Biochemist: The target is a type II toxin-antitoxin system RelE/ParE family toxin from Candidatus Pacearchaeota: MRILKPSEVVFAEDQIENDFNKLNNKEDIKKGILRAIEDIKQNAFCGIPIPKRLFPKEYVQKYQINNLWKYDLPDGWRLIYSLKTPSKIQILAIILEWFDHKEYERRFHYH

The starting nanobody, numbered sequentially along its chain, is: EVQLVESGGGVVQPGGSLRLSCVASRITSRLLAMAWYRQTPGNQRDWLATIFVDGTTRYADSVKGRFTVSRDNAKNTVYLQMNSLRPEDTALYYCRDEINGYWGQGTLVTVSS

A model of the two together, with the target as the first chain:
């Protein structure tokens, strides 16, 4: 039985949100991110957890996070998010980045 | 590290109103979730309200309908509007950065009975 946990979804930084808003609405990537947001709102655990040994140190240092999740987007792109539960009230899903397959492998050293 | 300073506390009569402010400085990242708590002597800090960076709000049942949290992202300030105040609202009020765990120093609200 899967545990379904709704969440509130936000972008980690103003620039990240601005980059999302600048995406063309016809692009599969923007449609994919919009779908990811809806799925994560309904179930914060819908992505795939990334093992801690793969965490880029810059994420941990910059955002002080202890979990990372990936959500697969069209054309090999990935959306990266993290979960927090402020005051045990609501799961907050924090969108950090999205990038293509090549950049994902570079950042996460995926073998 | 973020620094949080609350203000606006004071002495009011029952039924009165106060507006608290929490100004954040030394910000290195977006303030994703900000909250108000209060504490009476000998007790744990009680959560009252949370506001997310997108404006979404959540309230404890004890203050719903009387208290309103809001934020001005341009000023890095969070507000707590407290209406219909009661003697049991007397407490030290704190704001908190819920993501990074930082607390302000608190501002005292006294509702005289």
């Amino acid at each position: 039985m899967r545990i379904l946990k709704p969440s509130e979804v936000v972008f980690a930084e103003d620039q990240i949100e601005n980059d999302f808003n600048k995406l063309n609405n016809k692009e599969d990537i923007k449609k994919g991110i919009l779908r990811a947001i809806e799925d994560i709102k309904q179930n914060a655990f819908c992505g795939i957890p990334i093992p801690k040994r793969l965490f880029p140190k810059e994420y941990v240092q910059k955002y002080q996070i202890n979990n990372l999740w990936k959500y697969d987007l069209p054309d090999g792109w990935r959306l990266i998010y993290s979960l927090k539960t402020p005051s045990k009230i609501q799961i907050l899903a924090i969108i950090l980045e999205w990038f293509d397959h090549k950049e994902y492998e570079r950042r996460f050293h995926y073998h | 590290e973020v620094q949080l300073v609350e203000s606006g506390g004071g002495v009011v009569q029952p039924g009165g109103s106060l507006r608290l402010s929490c100004v954040a400085s030394r910000i290195t990242s977006r303030l994703l979730a900000m909250a108000w708590y209060r504490q009476t002597p000998g007790n744990q800090r009680d959560w009252l309200a949370t506001i997310f960076v997108d404006g979404t709000t959540r309230y404890a049942d004890s203050v719903k309908g009387r208290f309103t949290v809001s934020r001005d992202n341009a000023k890095n300030t969070v507000y707590l509007q407290m209406n219909s105040l009661r003697p049991e609202d007397t407490a030290l009020y704190y704001c908190r950065d819920e993501i990074n765990g930082y607390w302000g120093q608190g501002t005292l609200v006294t509702v005289s009975s």

Structural biologist: All the structures and binding changes here come from computational prediction, not measurement.

Biochemist: Do the nanobody mutations L32→D, R58→L and N100→E together favour or disfavour binding?

Structural biologist: They are predicted to disfavour it strongly, and no reliable pose emerges. In the parent sequence, CDR1's L32 rests on target V10, A12 and I94, CDR2's R58 hydrogen-bonds to target Q90, and CDR3's N100 grazes target Q64. A charge on that hydrophobic patch is plausibly costly, but the mutations can't be separated.

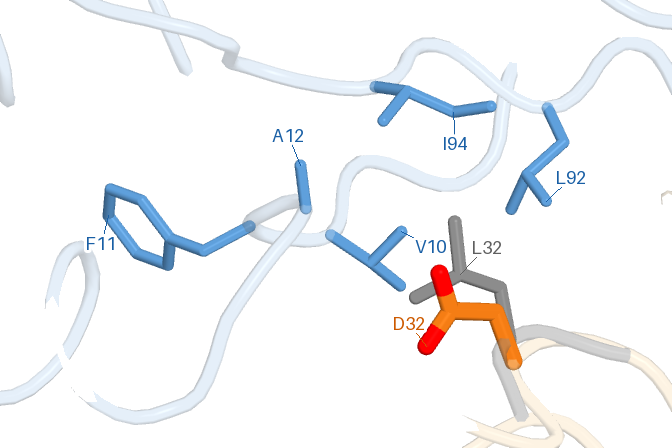
L32→D, overlaid on the parent pose near V10, A12 and I94, with the old side chain gray, the new one orange and target residues blue. Each close-up shows one of several predicted models, with close polar atoms joined by dashes; the text counts only contacts that most of the models share.

Biochemist: Does the R30→K design bind more tightly than the parent sequence?

Structural biologist: No, far less tightly by prediction, with no trustworthy pose. In CDR1, R30 forms salt bridges with target D14 and E17, hydrogen-bonds to the F11 backbone and lies against A12 and E13. Lysine keeps the charge but probably can't bridge as many partners as arginine's broad guanidinium group.

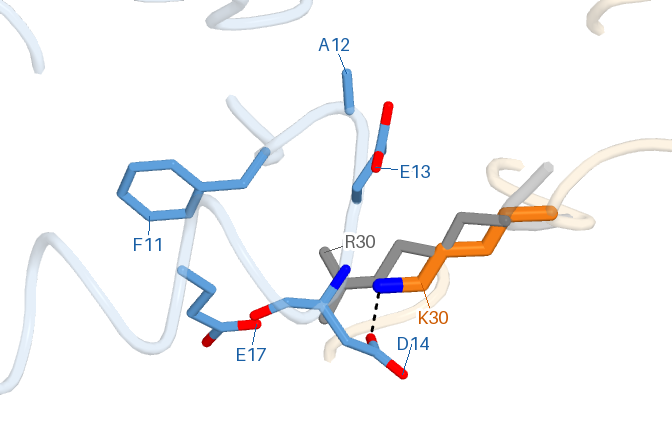
R30→K beside target F11, D14 and E17.

Biochemist: Is binding better after A33→P, F52→S and V53→I?

Structural biologist: It's predicted to be much worse, and the pose is uncertain. CDR1's A33 normally meets target P86, while in CDR2, F52 covers target E8, Q90 and L92, and V53 touches V10. Serine may give up too much packing, or proline may distort the loop.

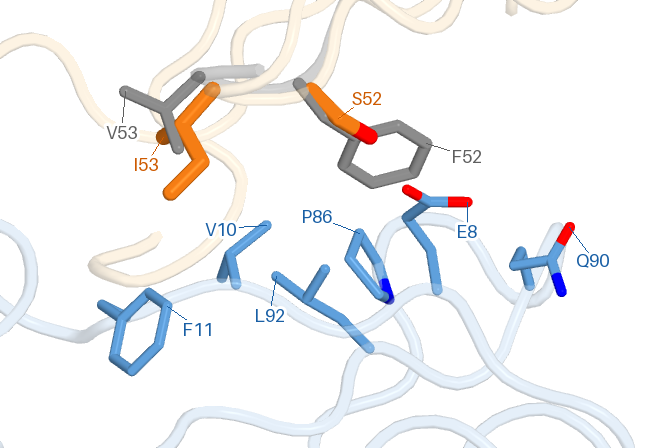
F52→S and V53→I, overlaid on the parent pose near target E8, V10, Q90 and L92.

Biochemist: How would S29→R change engagement with the target?

Structural biologist: It strengthens the modelled engagement. This CDR1 serine only brushes target E13, whereas arginine hydrogen-bonds to the backbone of target K62, presumably thanks to its longer reach. This design becomes the parent sequence.

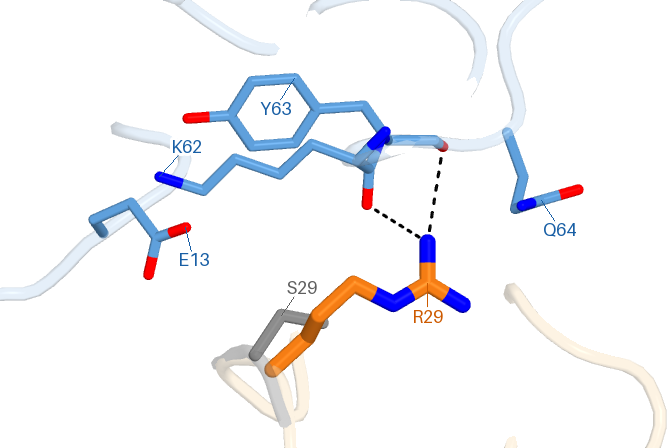
S29→R near target E13 and K62.

Biochemist: What's D54→N likely to do to binding?

Structural biologist: Likely enhance it, the prediction says. The CDR2 aspartate sits close to target E8, also negative. Asparagine removes that likely repulsion, hydrogen-bonds to E8 and contacts V10. Nanobody T50 and E98 also gain hydrogen bonds to target S87. The mutation carries forward.

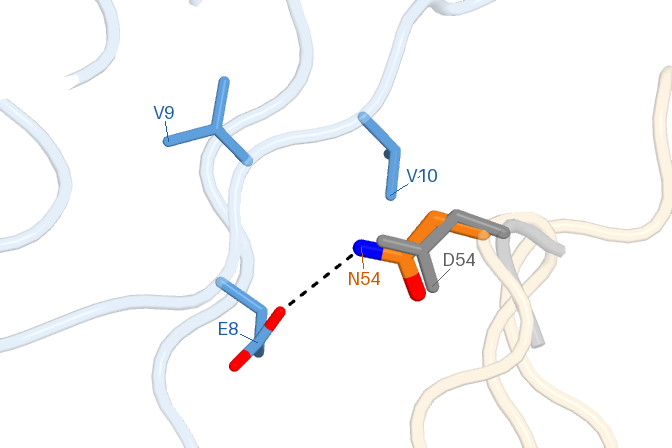
D54→N beside target E8 and V10.

Biochemist: Does the R58→K design show enhanced affinity over the parent sequence?

Structural biologist: No, predicted affinity is comparable. Lysine keeps arginine's contact with target I89 and hydrogen bond to Q90, but drops the salt bridge R58 now makes with E8, which therefore seems dispensable. The parent sequence stays.

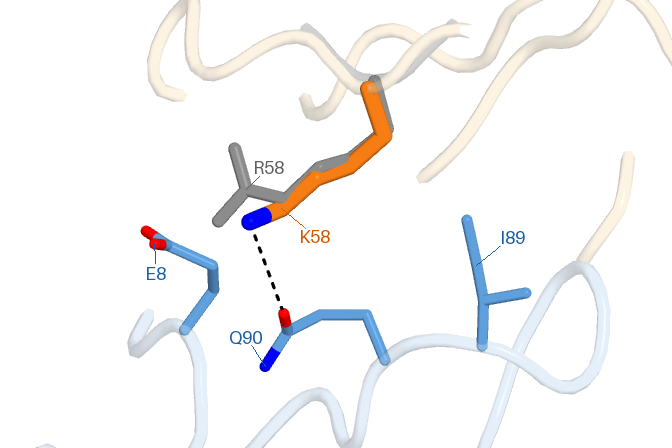
R58→K among target E8, I89 and Q90.

Biochemist: Do F52→L, T56→S and R58→K, all in CDR2, favour or disfavour binding?

Structural biologist: They favour it in the model, and this becomes the parent sequence. Leucine stays on target E8 and L92 but leaves P86 and Q90. Serine preserves threonine's hydrogen bond to E8, and lysine retains only I89. The reduced contacts don't explain the gain. Since R58→K alone is neutral, the other mutations or the combination probably account for it.

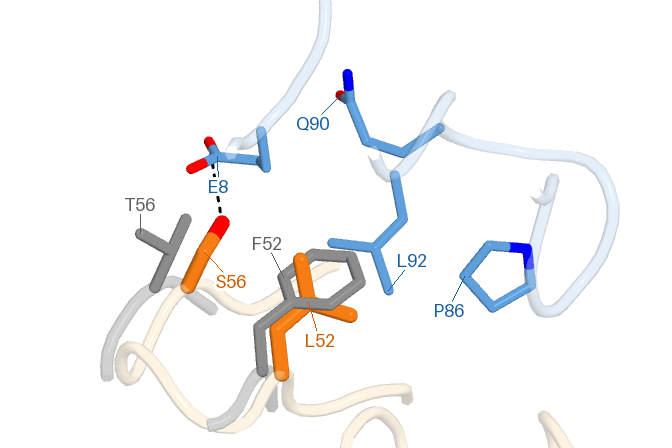
F52→L and T56→S near target E8, P86, Q90 and L92.

Biochemist: Does the V53→T design bind more tightly?

Structural biologist: No, it's predicted to bind less tightly. Threonine swaps a methyl for a hydroxyl and nearly loses contact with target V10, which suggests a nonpolar group suits that spot. Nanobody N54 gains a hydrogen bond to the target's V9 backbone, but nanobody E98 comes off target P86.

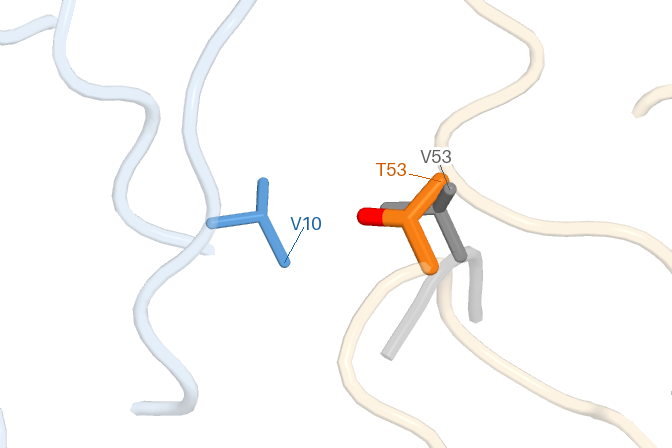
V53→T beside target V10.

Biochemist: Is binding better after R29→K, T50→S and K58→W?

Structural biologist: It's computed to be worse. Lysine still reaches the target's K62 backbone, and tryptophan adds target E8 to the I89 contact. But serine at CDR2 position 50 touches I89 instead of bonding to target S87, and nanobody E98 loses its S87 bond too. Those losses may matter, though no mutation is isolated.

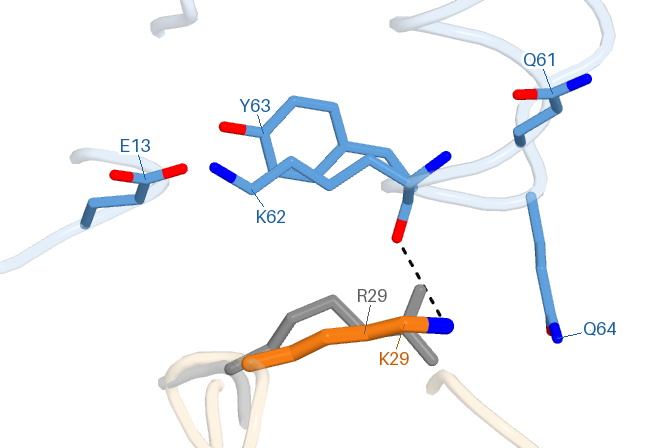
R29→K near target K62 and Q64.

Biochemist: How would R29→Y change engagement?

Structural biologist: It weakens the predicted engagement. The hydrogen bond to the target's K62 backbone disappears, and tyrosine finds no lasting contact. Its rigid ring probably can't place a donor where flexible arginine does.

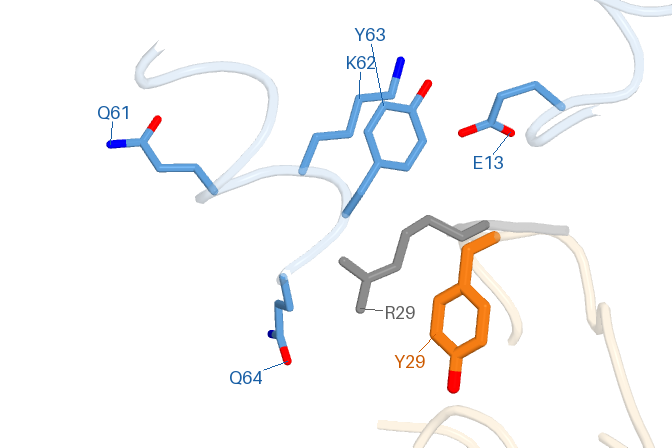
R29→Y near target K62 and Q64.

Biochemist: What's N54→S likely to do?

Structural biologist: Diminish binding, by prediction. Serine loses the hydrogen bond to target E8 and only skims V10, probably because it's too short. Elsewhere, nanobody R29 and L32 pick up target Q64 and V10, respectively, but K58 leaves target I89 and E98 loses its bond to S87.

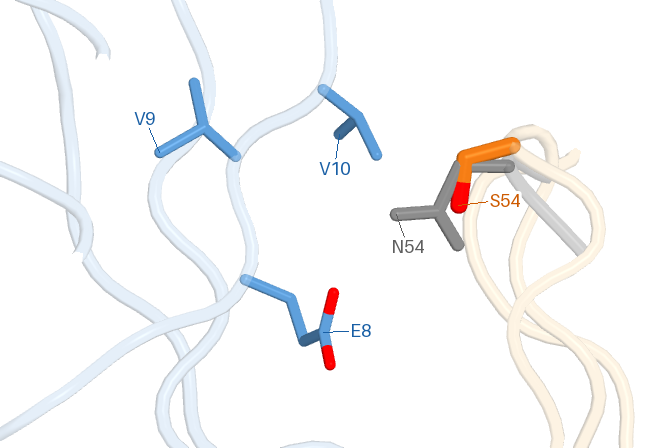
N54→S beside target E8 and V10.

Biochemist: Does the R30→P design show enhanced affinity?

Structural biologist: No, the computed affinity is greatly diminished. Proline only touches target E13. Both salt bridges go, as do the hydrogen bonds to F11 and E13, which fits a residue with neither a charge nor a backbone NH.

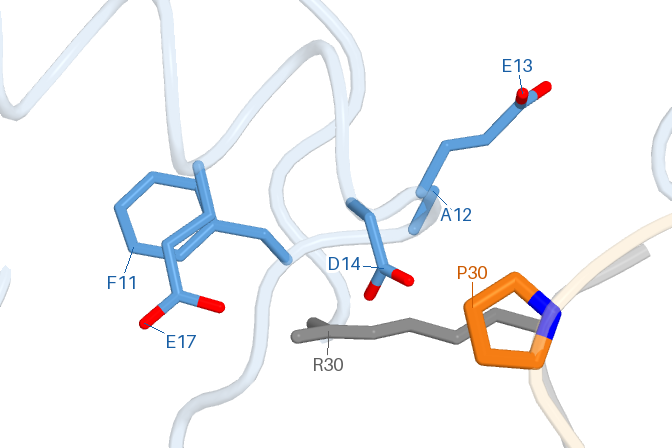
R30→P near target F11, E13, D14 and E17.

Biochemist: Do R29→W, L32→R and A33→P favour or disfavour binding?

Structural biologist: The prediction strongly disfavours them and offers no dependable pose. These CDR1 mutations replace the residues meeting the target's K62 backbone, its A12 and I94, and its P86. Position 32 again receives a charge and position 33 a proline, but any of the three could be responsible.

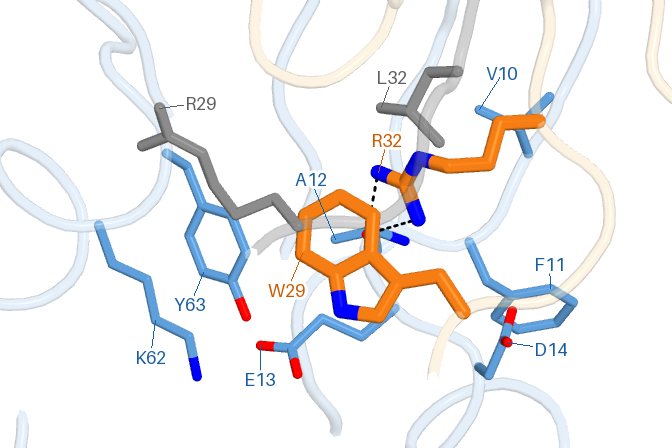
L32→R and R29→W near target V10, A12 and K62.

Biochemist: With A33→I, L52→Q and E98→S, is binding tighter than in the parent sequence?

Structural biologist: No, far weaker as modelled, and the placement is unreliable. Isoleucine may crowd target P86, where alanine fits. Glutamine puts a polar group by target L92, and serine may be too short to keep CDR3's contacts with P86 and S87. Their individual shares are unknown.

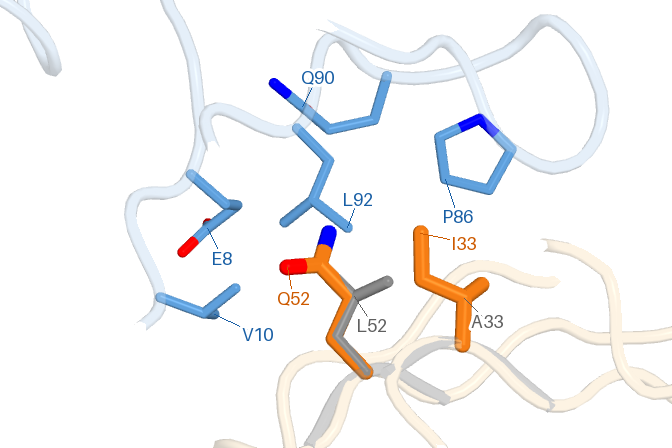
L52→Q and A33→I, overlaid on the parent pose near target E8, P86 and L92.

Biochemist: Is binding better after L32→T, A35→E and L52→V?

Structural biologist: It's predicted to be much worse. Threonine touches target V10 instead of A12 and I94, and valine keeps L92 but loses E8. Glutamate at CDR1 position 35, like alanine, scarcely meets target S87, and nanobody E98 loses its bond there. Shortening both leucines may loosen the packing, though the added charge could contribute.

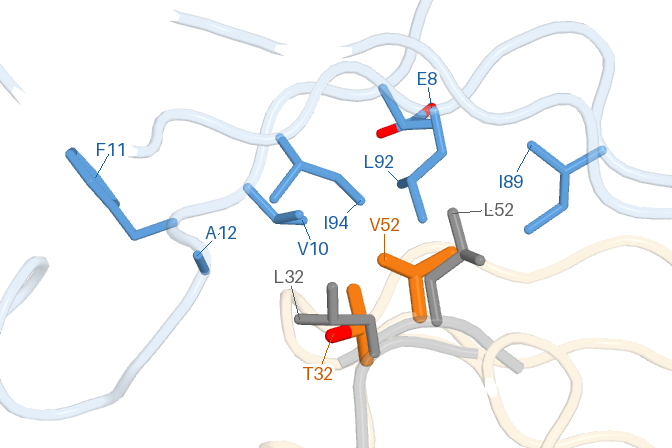
L32→T and L52→V near target V10, A12, L92 and I94.

Biochemist: How would N54→V change engagement?

Structural biologist: It's expected to weaken it. Valine still contacts target V10, as nanobody L32 now does too, but it cannot hydrogen-bond to target E8. Together with the aspartate and serine results, that suggests a need for a neutral donor long enough to reach E8.

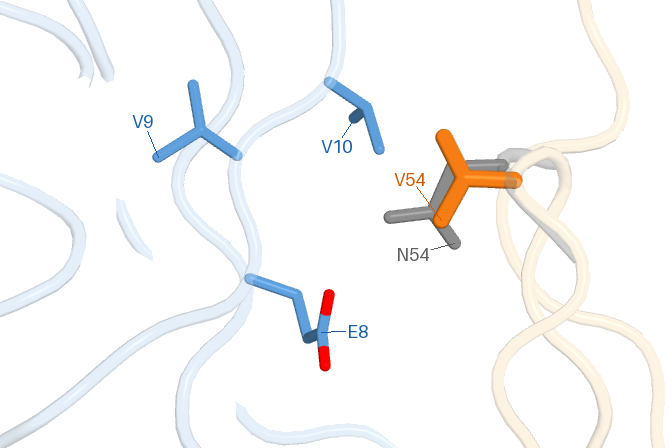
N54→V beside target E8 and V10.

Biochemist: What's S56→Q likely to do to binding?

Structural biologist: Likely diminish it, according to the model. Glutamine lies against target E8 without serine's hydrogen bond, and nanobody E98 loses its bond to target S87. A short hydroxyl side chain, serine or threonine, seems better placed here.

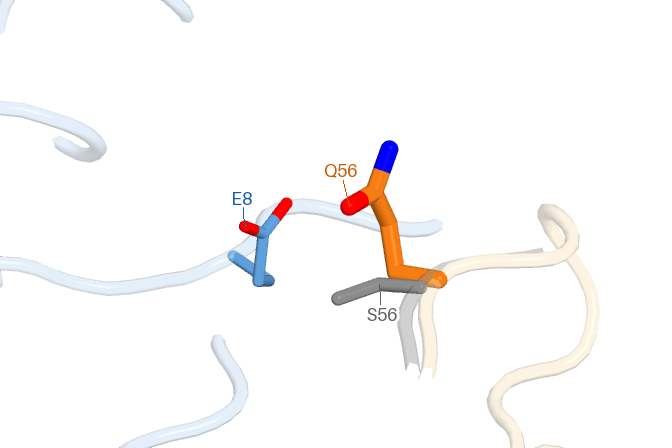
S56→Q beside target E8.

Biochemist: Which design comes out best overall?

Structural biologist: The one carrying S29→R, F52→L, D54→N, T56→S and R58→K. It has a confidently modelled interface and is predicted to bind far better than the start: EVQLVESGGGVVQPGGSLRLSCVASRITRRLLAMAWYRQTPGNQRDWLATILVNGSTKYADSVKGRFTVSRDNAKNTVYLQMNSLRPEDTALYYCRDEINGYWGQGTLVTVSS

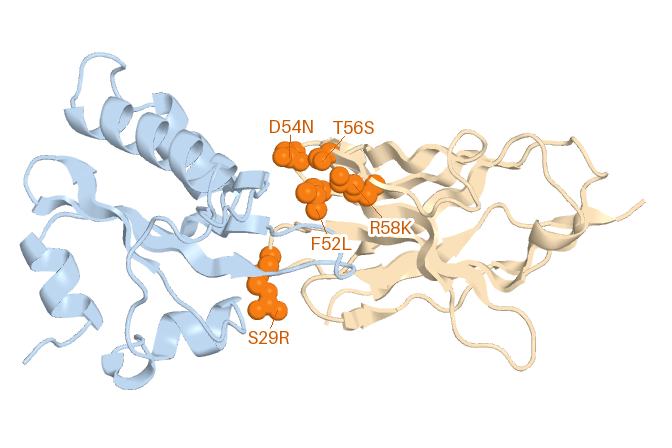
The final complex, with the target pale blue, the nanobody pale orange and side chains that differ from the start as orange spheres.

Biochemist: So what does this target want from a binder?

Structural biologist: In CDR1, the predictions favour arginine at 30, tying together target D14, E17 and the F11 backbone, and another arginine at 29, reaching the K62 backbone. Around target E8, they favour neutral hydrogen-bond donors: asparagine at 54 and a short hydroxyl side chain at 56.

Nonpolar packing comes from nanobody L32 on target A12 and I94, A33 on P86, L52 on L92 and V53 on V10, though only position 53 is tested alone. Nanobody T50 and E98 bond to target S87 and look worth keeping, while position 58 accepts arginine or lysine.

The predictions argue against replacing R30, even with lysine, and against tyrosine at 29, threonine at 53, glutamine at 56, or an acidic, very short or purely nonpolar side chain at 54. Charge at 32 and proline at 33 also look unfavourable, but only on evidence from combined mutations.